Designing a minibinder for UPF0235 protein KKY_3248

The target was UPF0235 protein KKY_3248 from Devosiaceae.

Target sequence (possibly a single domain of the protein): MTGPTFYTLLADGARVGLRVTPNADANRIEGARIRADGACLLAVRVCAPPDKGAANTAVIALLAKALSLPKSALTLASGQTSRTKVILVRGEPGPLFSALESLAAR

Starting binder sequence: SDEELERLIREAARAARLGRFTDRFSRRIAREIFSHPGWRAAFARLFQEINSRGRRDLERLYERVRRLDRRARRR

Structure prediction before any mutation:
């Protein structure tokens, strides 16, 4: 690994950074992207409008499905009104590592 | 976290890179790792530090330690 990644594993889960595009033509995870400032975020598209409740709900549902976790394991930690969001994911770090690495490769 | 715990996990990673990650080695080192508190945190940190080679063996090791933990919590 030569650069930053969009997630940090924890003993009880992971912290995941996202870049969200609302009003998209599909709900889709597009893989890791590096910003101009060097930060790495998981690019996510959702059909929901940018209303902070609707888009946030869609993002949590999409990520939960991709990680094979219940939505209750995911919490929006920051970025309620921002396209740059941080989601806390509860779970075992081993399985989460595998799942998050597969999302990075898209 | 514990220096010994990180040394054990790095030892396992080295064995995996060298193709020496046998079942006997895995069982032994899993028991040593399990004997230290904080093994989940150590794995979490080290998963992201270790290059792609040997990752699958470390994931299997993680699950072996997790299985020991679950057995210890059950009757």
């Amino acid at each position: 690994m030569t650069g930053p990644t969009f997630y940090t594993l924890l003993a009880d889960g992971a912290r995941v950074g996202l870049r969200v595009t609302p009003n998209a033509d599909a709900n889709r995870i597009e893989g890791a992207r590096i910003r101009a400032d060097g930060a790495c975020l998981l690019a996510v598209r959702v059909c929901a409008p940018p209303d902070k409740g609707a888009a946030n709900t869609a993002v949590i549902a999409l990520l939960a499905k991709a990680l094979s976790l219940p939505k209750s394991a995911l919490t929006l930690a920051s970025g309620q009104t921002s396209r740059t969001k941080v989601i806390l994911v509860r779970g075992e770090p081993g399985p989460l590592f595998s799942a998050l690495e597969s999302l990075a490769a898209r | 976290s514990d220096e010994e715990l990180e040394r054990l996990i790095r030892e396992a990673a080295r064995a995996a890179r060298l193709g020496r990650f046998t079942d006997r080695f895995s069982r032994r080192i899993a028991r040593e790792i399990f004997s230290h508190p904080g093994w989940r945190a150590a794995f979490a940190r080290l998963f992201q530090e270790i290059n792609s080679r040997g990752r699958r063996d470390l994931e299997r090791l993680y699950e072996r330690v997790r299985r020991l933990d679950r057995r210890a919590r059950r009757r």

All structures and outcomes described here were predicted by computation, and none was measured in an experiment.

Variant 1. The starting design received arginine in place of Ser52, a binder loop residue with no lasting target contact. The mutation was computed to be strongly unfavorable and was dropped. The complex could no longer be modelled with confidence. No lost contact explains this, though the loop may suit a small side chain better than a long, charged one.

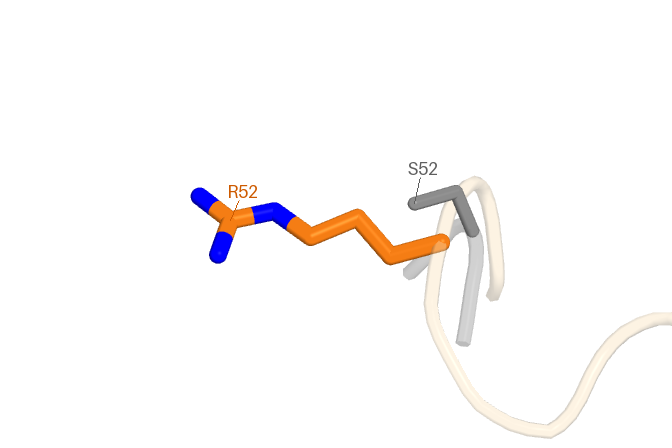
Arginine in place of Ser52, with no target residue near enough to draw; in the close-ups, the old side chain is gray, the new one orange and target residues blue. Throughout, dashed lines are the polar contacts of just the one model drawn; the text counts only contacts that most of the models share.

Variant 2. Asparagine was put in place of Gln48, in binder helix 3. The glutamine lay against target Tyr7, Thr8 and Leu9 and hydrogen-bonded to the backbone of Tyr7 and Leu9. Computed binding went down, so the starting design was kept. Asparagine, the same amide on a shorter stem, retained the contacts with Thr8 and Leu9 but missed Tyr7, and binder Ala44 lost touch with target Pro93. The shorter reach may have mattered in this design.

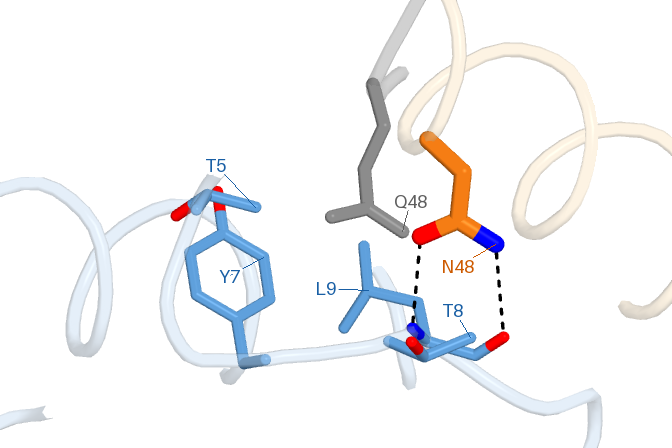
Asparagine in place of Gln48, with target Thr5, Tyr7, Thr8 and Leu9.

Variant 3. This variant had asparagine in place of Arg66, a residue in binder helix 4 that rested against target Glu92 and formed a salt bridge with it. The predicted effect was strongly negative, and the mutation was discarded. Asparagine only grazed Glu92. Being short and neutral, it could not replace the charge pairing, which probably accounts for the decline.

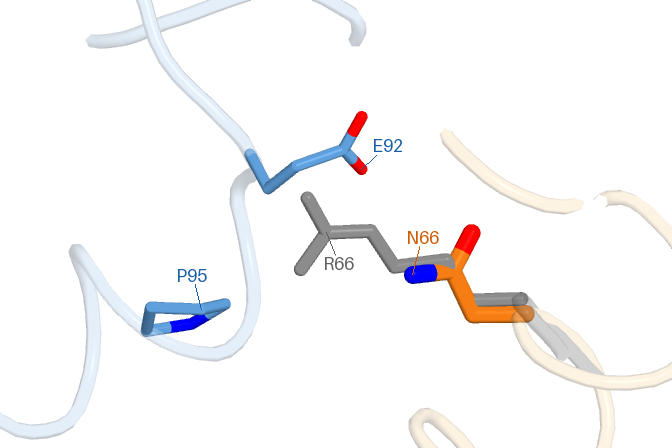
Asparagine in place of Arg66, with target Glu92 and Pro95.

Variant 4. Binder helix 3 received tyrosine in place of Phe47, whose ring sat against target Leu9, Gly94 and Phe97. Computed binding fell sharply, and the starting design stood. No reliable arrangement of the complex emerged. Tyrosine adds only a hydroxyl, so the likely inference is that this nonpolar patch offered it too little room or no hydrogen-bond partner.

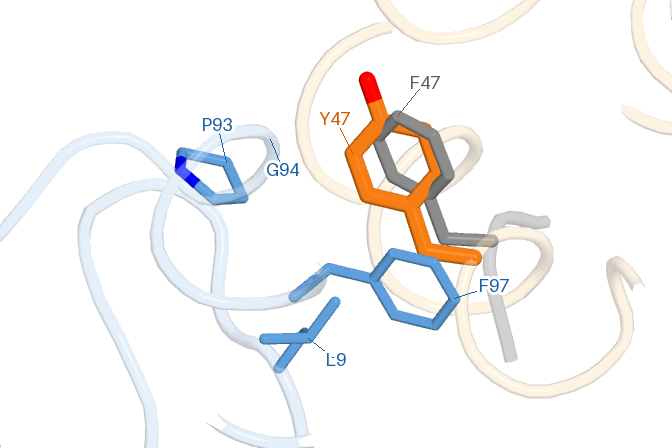
Tyrosine in place of Phe47, with target Leu9, Pro93, Gly94 and Phe97.

Variant 5. The mutation was arginine in place of Ala44, in binder helix 3, where the alanine nestled against target Leu9, Leu10 and Pro93. It was computed to be highly unfavorable and was not kept. The binder's position on the target became uncertain. A methyl group lets a helix approach closely, whereas arginine probably crowded the site and brought a charge among nonpolar residues.

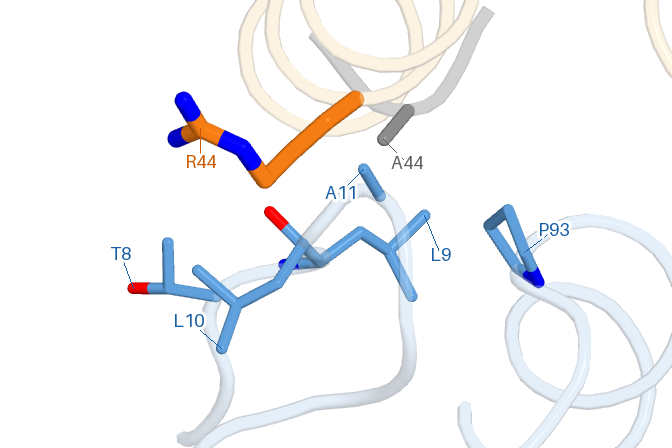
Arginine in place of Ala44, overlaid on the earlier design's pose, with target Thr8, Leu9, Leu10, Ala11 and Pro93.

Variant 6. Lysine was tried in place of Arg66, the binder residue in helix 4 that formed a salt bridge with target Glu92. The predicted effect was again strongly negative, leaving the starting design ahead. The complex could not be placed with confidence. Since lysine is also positive, charge alone seemed insufficient. Arginine reaches slightly farther, and its flat guanidinium group can engage both oxygens of a carboxylate.

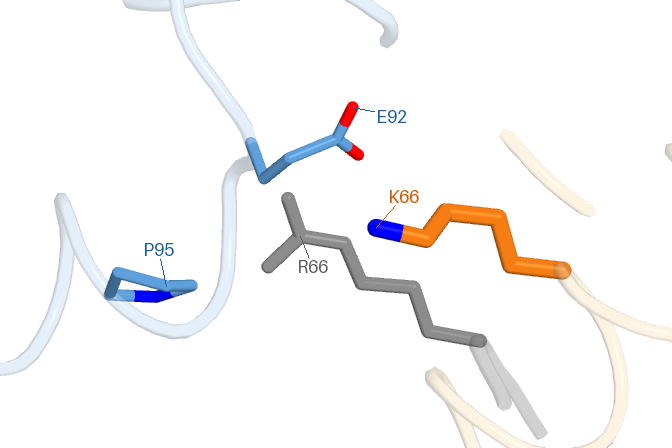
Lysine in place of Arg66, with target Glu92 and Pro95.

Variant 7. The binder next carried tyrosine in place of Arg66, replacing the same partner of target Glu92. Computed binding went down steeply, and this mutation was also dropped. Tyrosine leaned on Glu92 but could form no salt bridge. Binder Ala44 lost target Pro93, and binder Gln48 lost its hydrogen bond to the backbone of target Tyr7. Together, the variants at this position suggested that Glu92 called for arginine's combination of charge, length and shape.

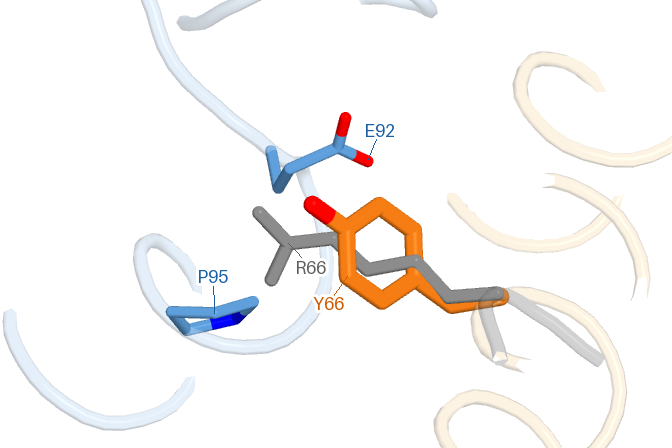
Tyrosine in place of Arg66, with target Glu92 and Pro95.

Variant 8. Proline was introduced in place of Ala41, a residue in binder helix 3 that only brushed target Ala11. This was computed to be very unfavorable, so the starting design remained. No dependable model of the complex resulted. Proline lacks the backbone amide hydrogen used in helical bonding, and it may have distorted the helix that presented binder Arg40, Ala44 and Phe47.

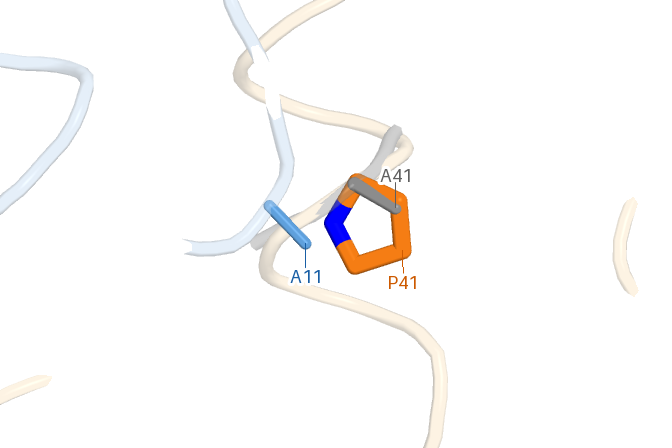
Proline in place of Ala41, with target Ala11.

Variant 9. Binder helix 4 received arginine in place of Tyr62, which hydrogen-bonded to target Glu92 and lay across Pro93, Gly94 and Pro95. The predicted effect was large and negative, and the mutation was set aside. The binder had no well-defined placement. Arginine could in principle pair with Glu92, but it was probably a poor substitute for an aromatic ring resting on proline rings and the exposed backbone at glycine.

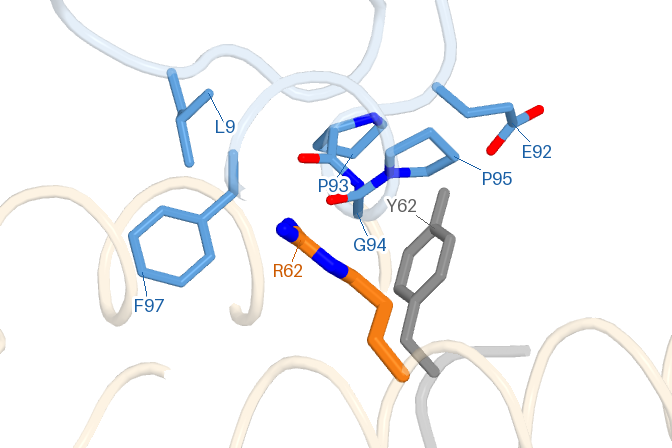
Arginine in place of Tyr62, overlaid on the earlier design's pose, with target Leu9, Glu92, Pro93, Gly94, Pro95 and Phe97.

Variant 10. This variant had alanine in place of Leu18, in binder helix 1, which made no persistent contact with the target. Computed binding went up, and the variant became the best design so far. Alanine made no persistent contact either, and binder Ala44 lost its contact with target Pro93. The contacts do not explain the gain; an indirect effect on how the binder's helices settled together is possible.

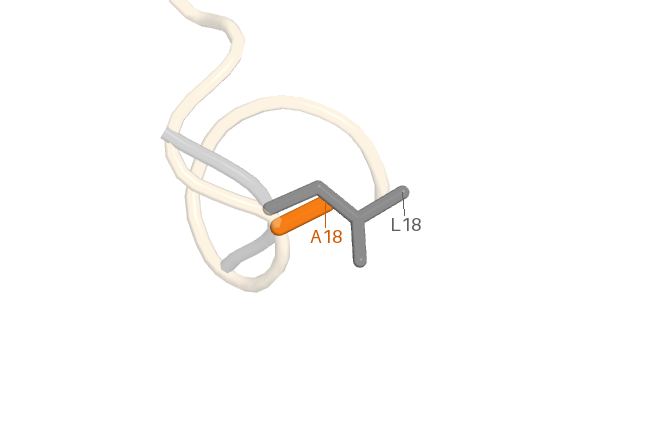
Alanine in place of Leu18, with no target residue near enough to draw.

Variant 11. Asparagine in place of Gln48 was tried on the binder that now carried Ala18. Here the glutamine touched target Tyr7, Thr8 and Leu9, hydrogen-bonded to the backbone of Tyr7 and Leu9, and also made a backbone hydrogen bond with Thr2. The mutation was computed to be favorable, making the binder with Ala18 and Asn48 the best design so far. Asparagine kept the contacts with Thr8 and Leu9, including the backbone hydrogen bond to Leu9. Binder Ile50 came to rest on target Phe97, while binder Phe47 left Gly94. Asparagine made the same contacts in variant 2, with the opposite outcome, so the gain probably came from how this version of the binder sat on the target, perhaps through Ile50.

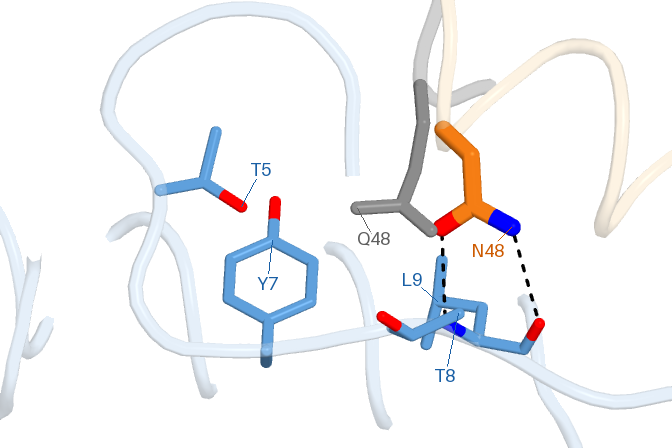
Asparagine in place of Gln48 in the Ala18 binder, with target Thr5, Tyr7, Thr8 and Leu9.

Variant 12. Leucine was put in place of Glu59, in binder helix 4. The glutamate touched target Phe97 and Ser98 and hydrogen-bonded to the serine. Computed binding dropped a long way, and Glu59 was retained. Leucine lay against target Gly94 and Phe97, and binder Phe47 regained Gly94, but contact with Ser98 disappeared. The added nonpolar contact apparently did not compensate for losing the hydrogen bond.

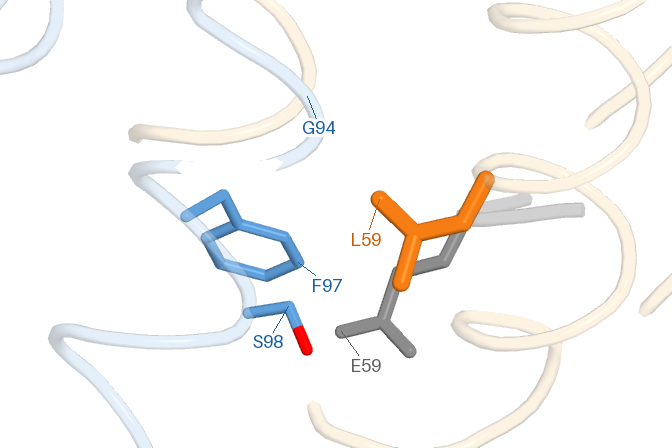
Leucine in place of Glu59, with target Gly94, Phe97 and Ser98.

Variant 13. The best design so far received arginine in place of Ser52, a binder loop residue that still had no stable target contact. As in variant 1, the predicted effect was strongly negative, and the mutation was dropped. Arginine found no stable partner on the target. Contacts explain neither result, but both fit a preference for a small residue in this loop.

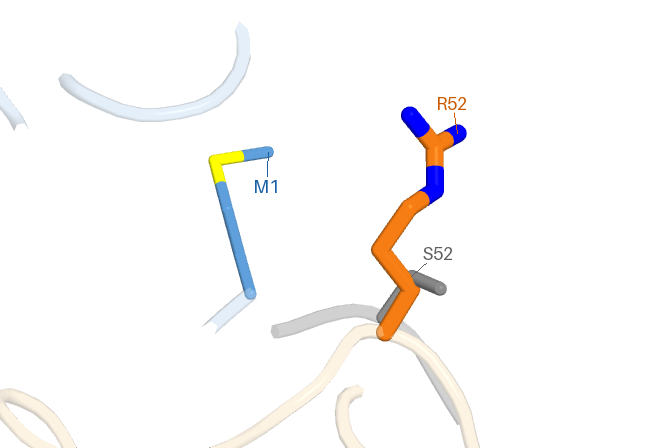
Arginine in place of Ser52, with target Met1.

Variant 14. Binder helix 1 received alanine in place of Arg17, which had no regular contact with the target. This was computed to be highly unfavorable and was not carried forward. Alanine likewise made no regular contact, so the interface offers no explanation. Given the result at neighboring position 18, trimming side chains on this helix was evidently no general route to better predicted binding.

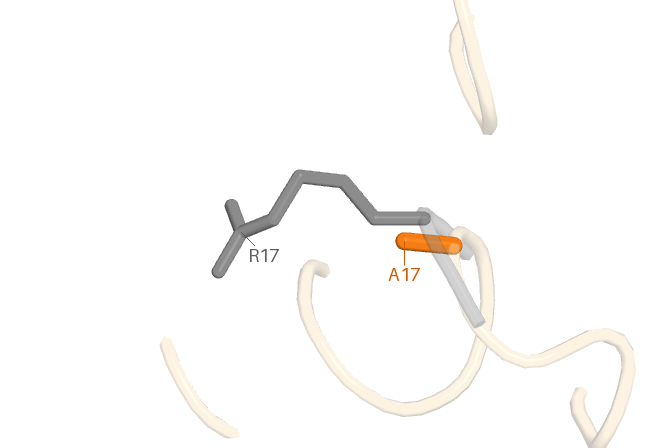
Alanine in place of Arg17, with no target residue near enough to draw.

Variant 15. The mutation was leucine in place of Arg64, a residue in binder helix 4 with no lasting target contact. Computed binding went down sharply, and the best design so far was unchanged. Leucine also stayed off the target. Binder Phe47 regained target Gly94, while binder Arg40 no longer lay closely against target Glu92. A small shift in the binder may have contributed, but these changes do not clearly account for so large a decline.

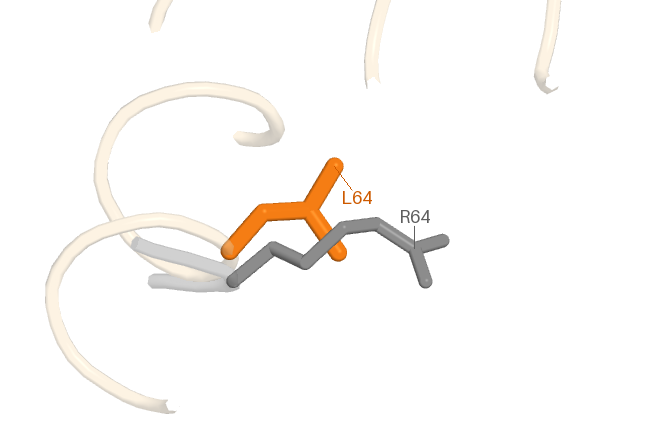
Leucine in place of Arg64, with no target residue near enough to draw.

Variant 16. Proline was tried in place of Asn51, a binder loop residue without a consistent target contact. The predicted effect was about neutral, and the mutation was not adopted. Proline only skimmed target Met1. Unlike the helical site in variant 8, this loop position seemed able to accommodate its constrained backbone.

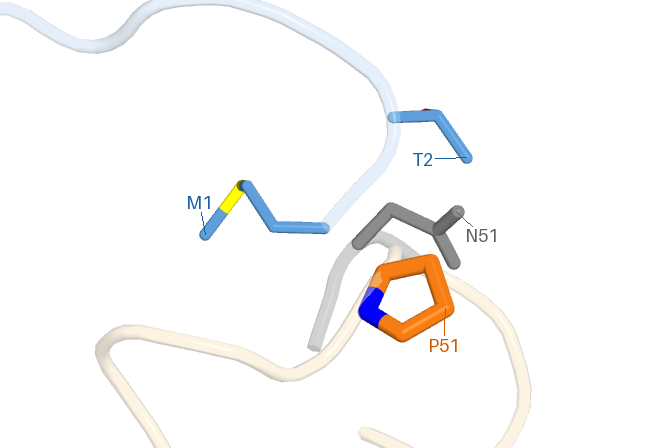
Proline in place of Asn51, with target Met1 and Thr2.

Variant 17. This variant had valine in place of Ala12, in binder helix 1, which had no sustained contact with the target. Computed binding stayed about level, so the best design so far was kept. Valine made no sustained contact either. Binder Phe47 regained target Gly94, and binder Tyr62 rested less closely against target Glu92. The position apparently tolerated a little extra bulk without benefiting from it.

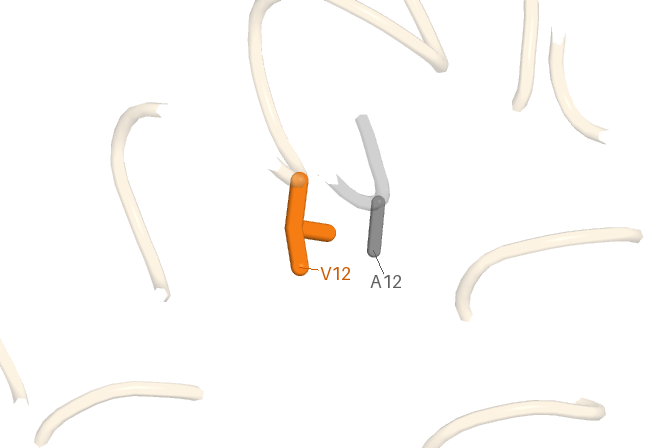
Valine in place of Ala12, with no target residue near enough to draw.

Variant 18. Binder helix 3 received phenylalanine in place of Arg40, which lay against target Glu92 and formed a salt bridge with it. The mutation was computed to be strongly unfavorable and was discarded. The model gave no trustworthy placement for the binder. An uncharged ring cannot form a salt bridge, so losing the pairing with Glu92 was the likely cause.

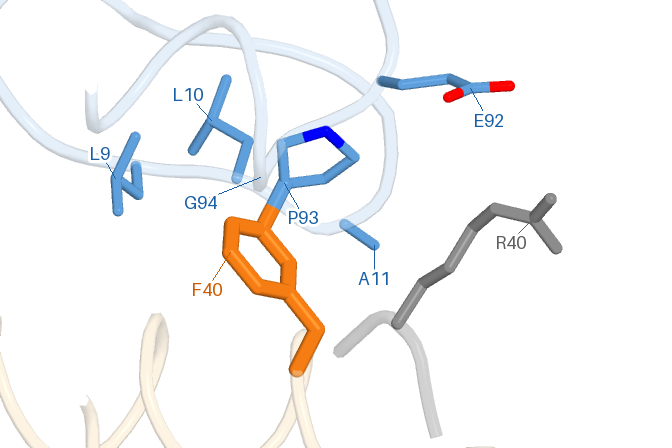
Phenylalanine in place of Arg40, with target Leu9, Leu10, Ala11, Glu92, Pro93 and Gly94.

The best design overall was variant 11, with alanine in place of Leu18 and asparagine in place of Gln48. Its computed binding was far better than that of the starting design, and its interface was predicted with confidence.

Final binder sequence: SDEELERLIREAARAARAGRFTDRFSRRIAREIFSHPGWRAAFARLFNEINSRGRRDLERLYERVRRLDRRARRR

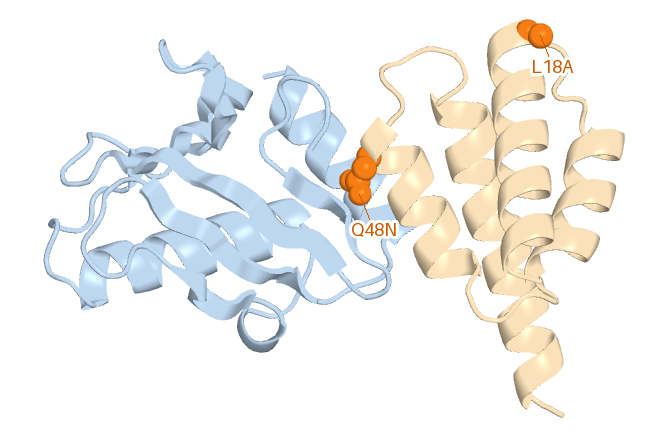
The whole final complex, with the target in pale blue, the binder in pale orange and the side chains that differ from the start as orange spheres.

Against this target, the predictions favored an interface carried by binder helices 3 and 4, with nonpolar packing supported by specific polar contacts. The packing came from small Ala44 against target Leu9 and Leu10, the nonpolar ring of Phe47 against target Leu9 and Phe97, and loop residue Ile50 against target Phe97. Binder Tyr62 supplied a ring to cover target Pro93, Gly94 and Pro95, along with a hydrogen bond to Glu92.

Among the polar contacts, the predictions favored arginine at binder positions 40 and 66 to pair with target Glu92, and a hydrogen-bonding side chain such as Glu59 opposite target Ser98. Binder Arg55 formed a salt bridge with target Glu101, although it was never varied. An amide at binder position 48 bonded to the backbone of target Leu9, with asparagine preferred only once Ala18 was present.

The predictions argued against a bulky, charged residue at binder position 44, a ring hydroxyl at 47, leucine at 59, arginine at 52 or 62, lysine as a stand-in for Arg66, and proline at 41 in helix 3. They also favored keeping binder Arg17 and Arg64, so a residue without target contacts could not be assumed free to change.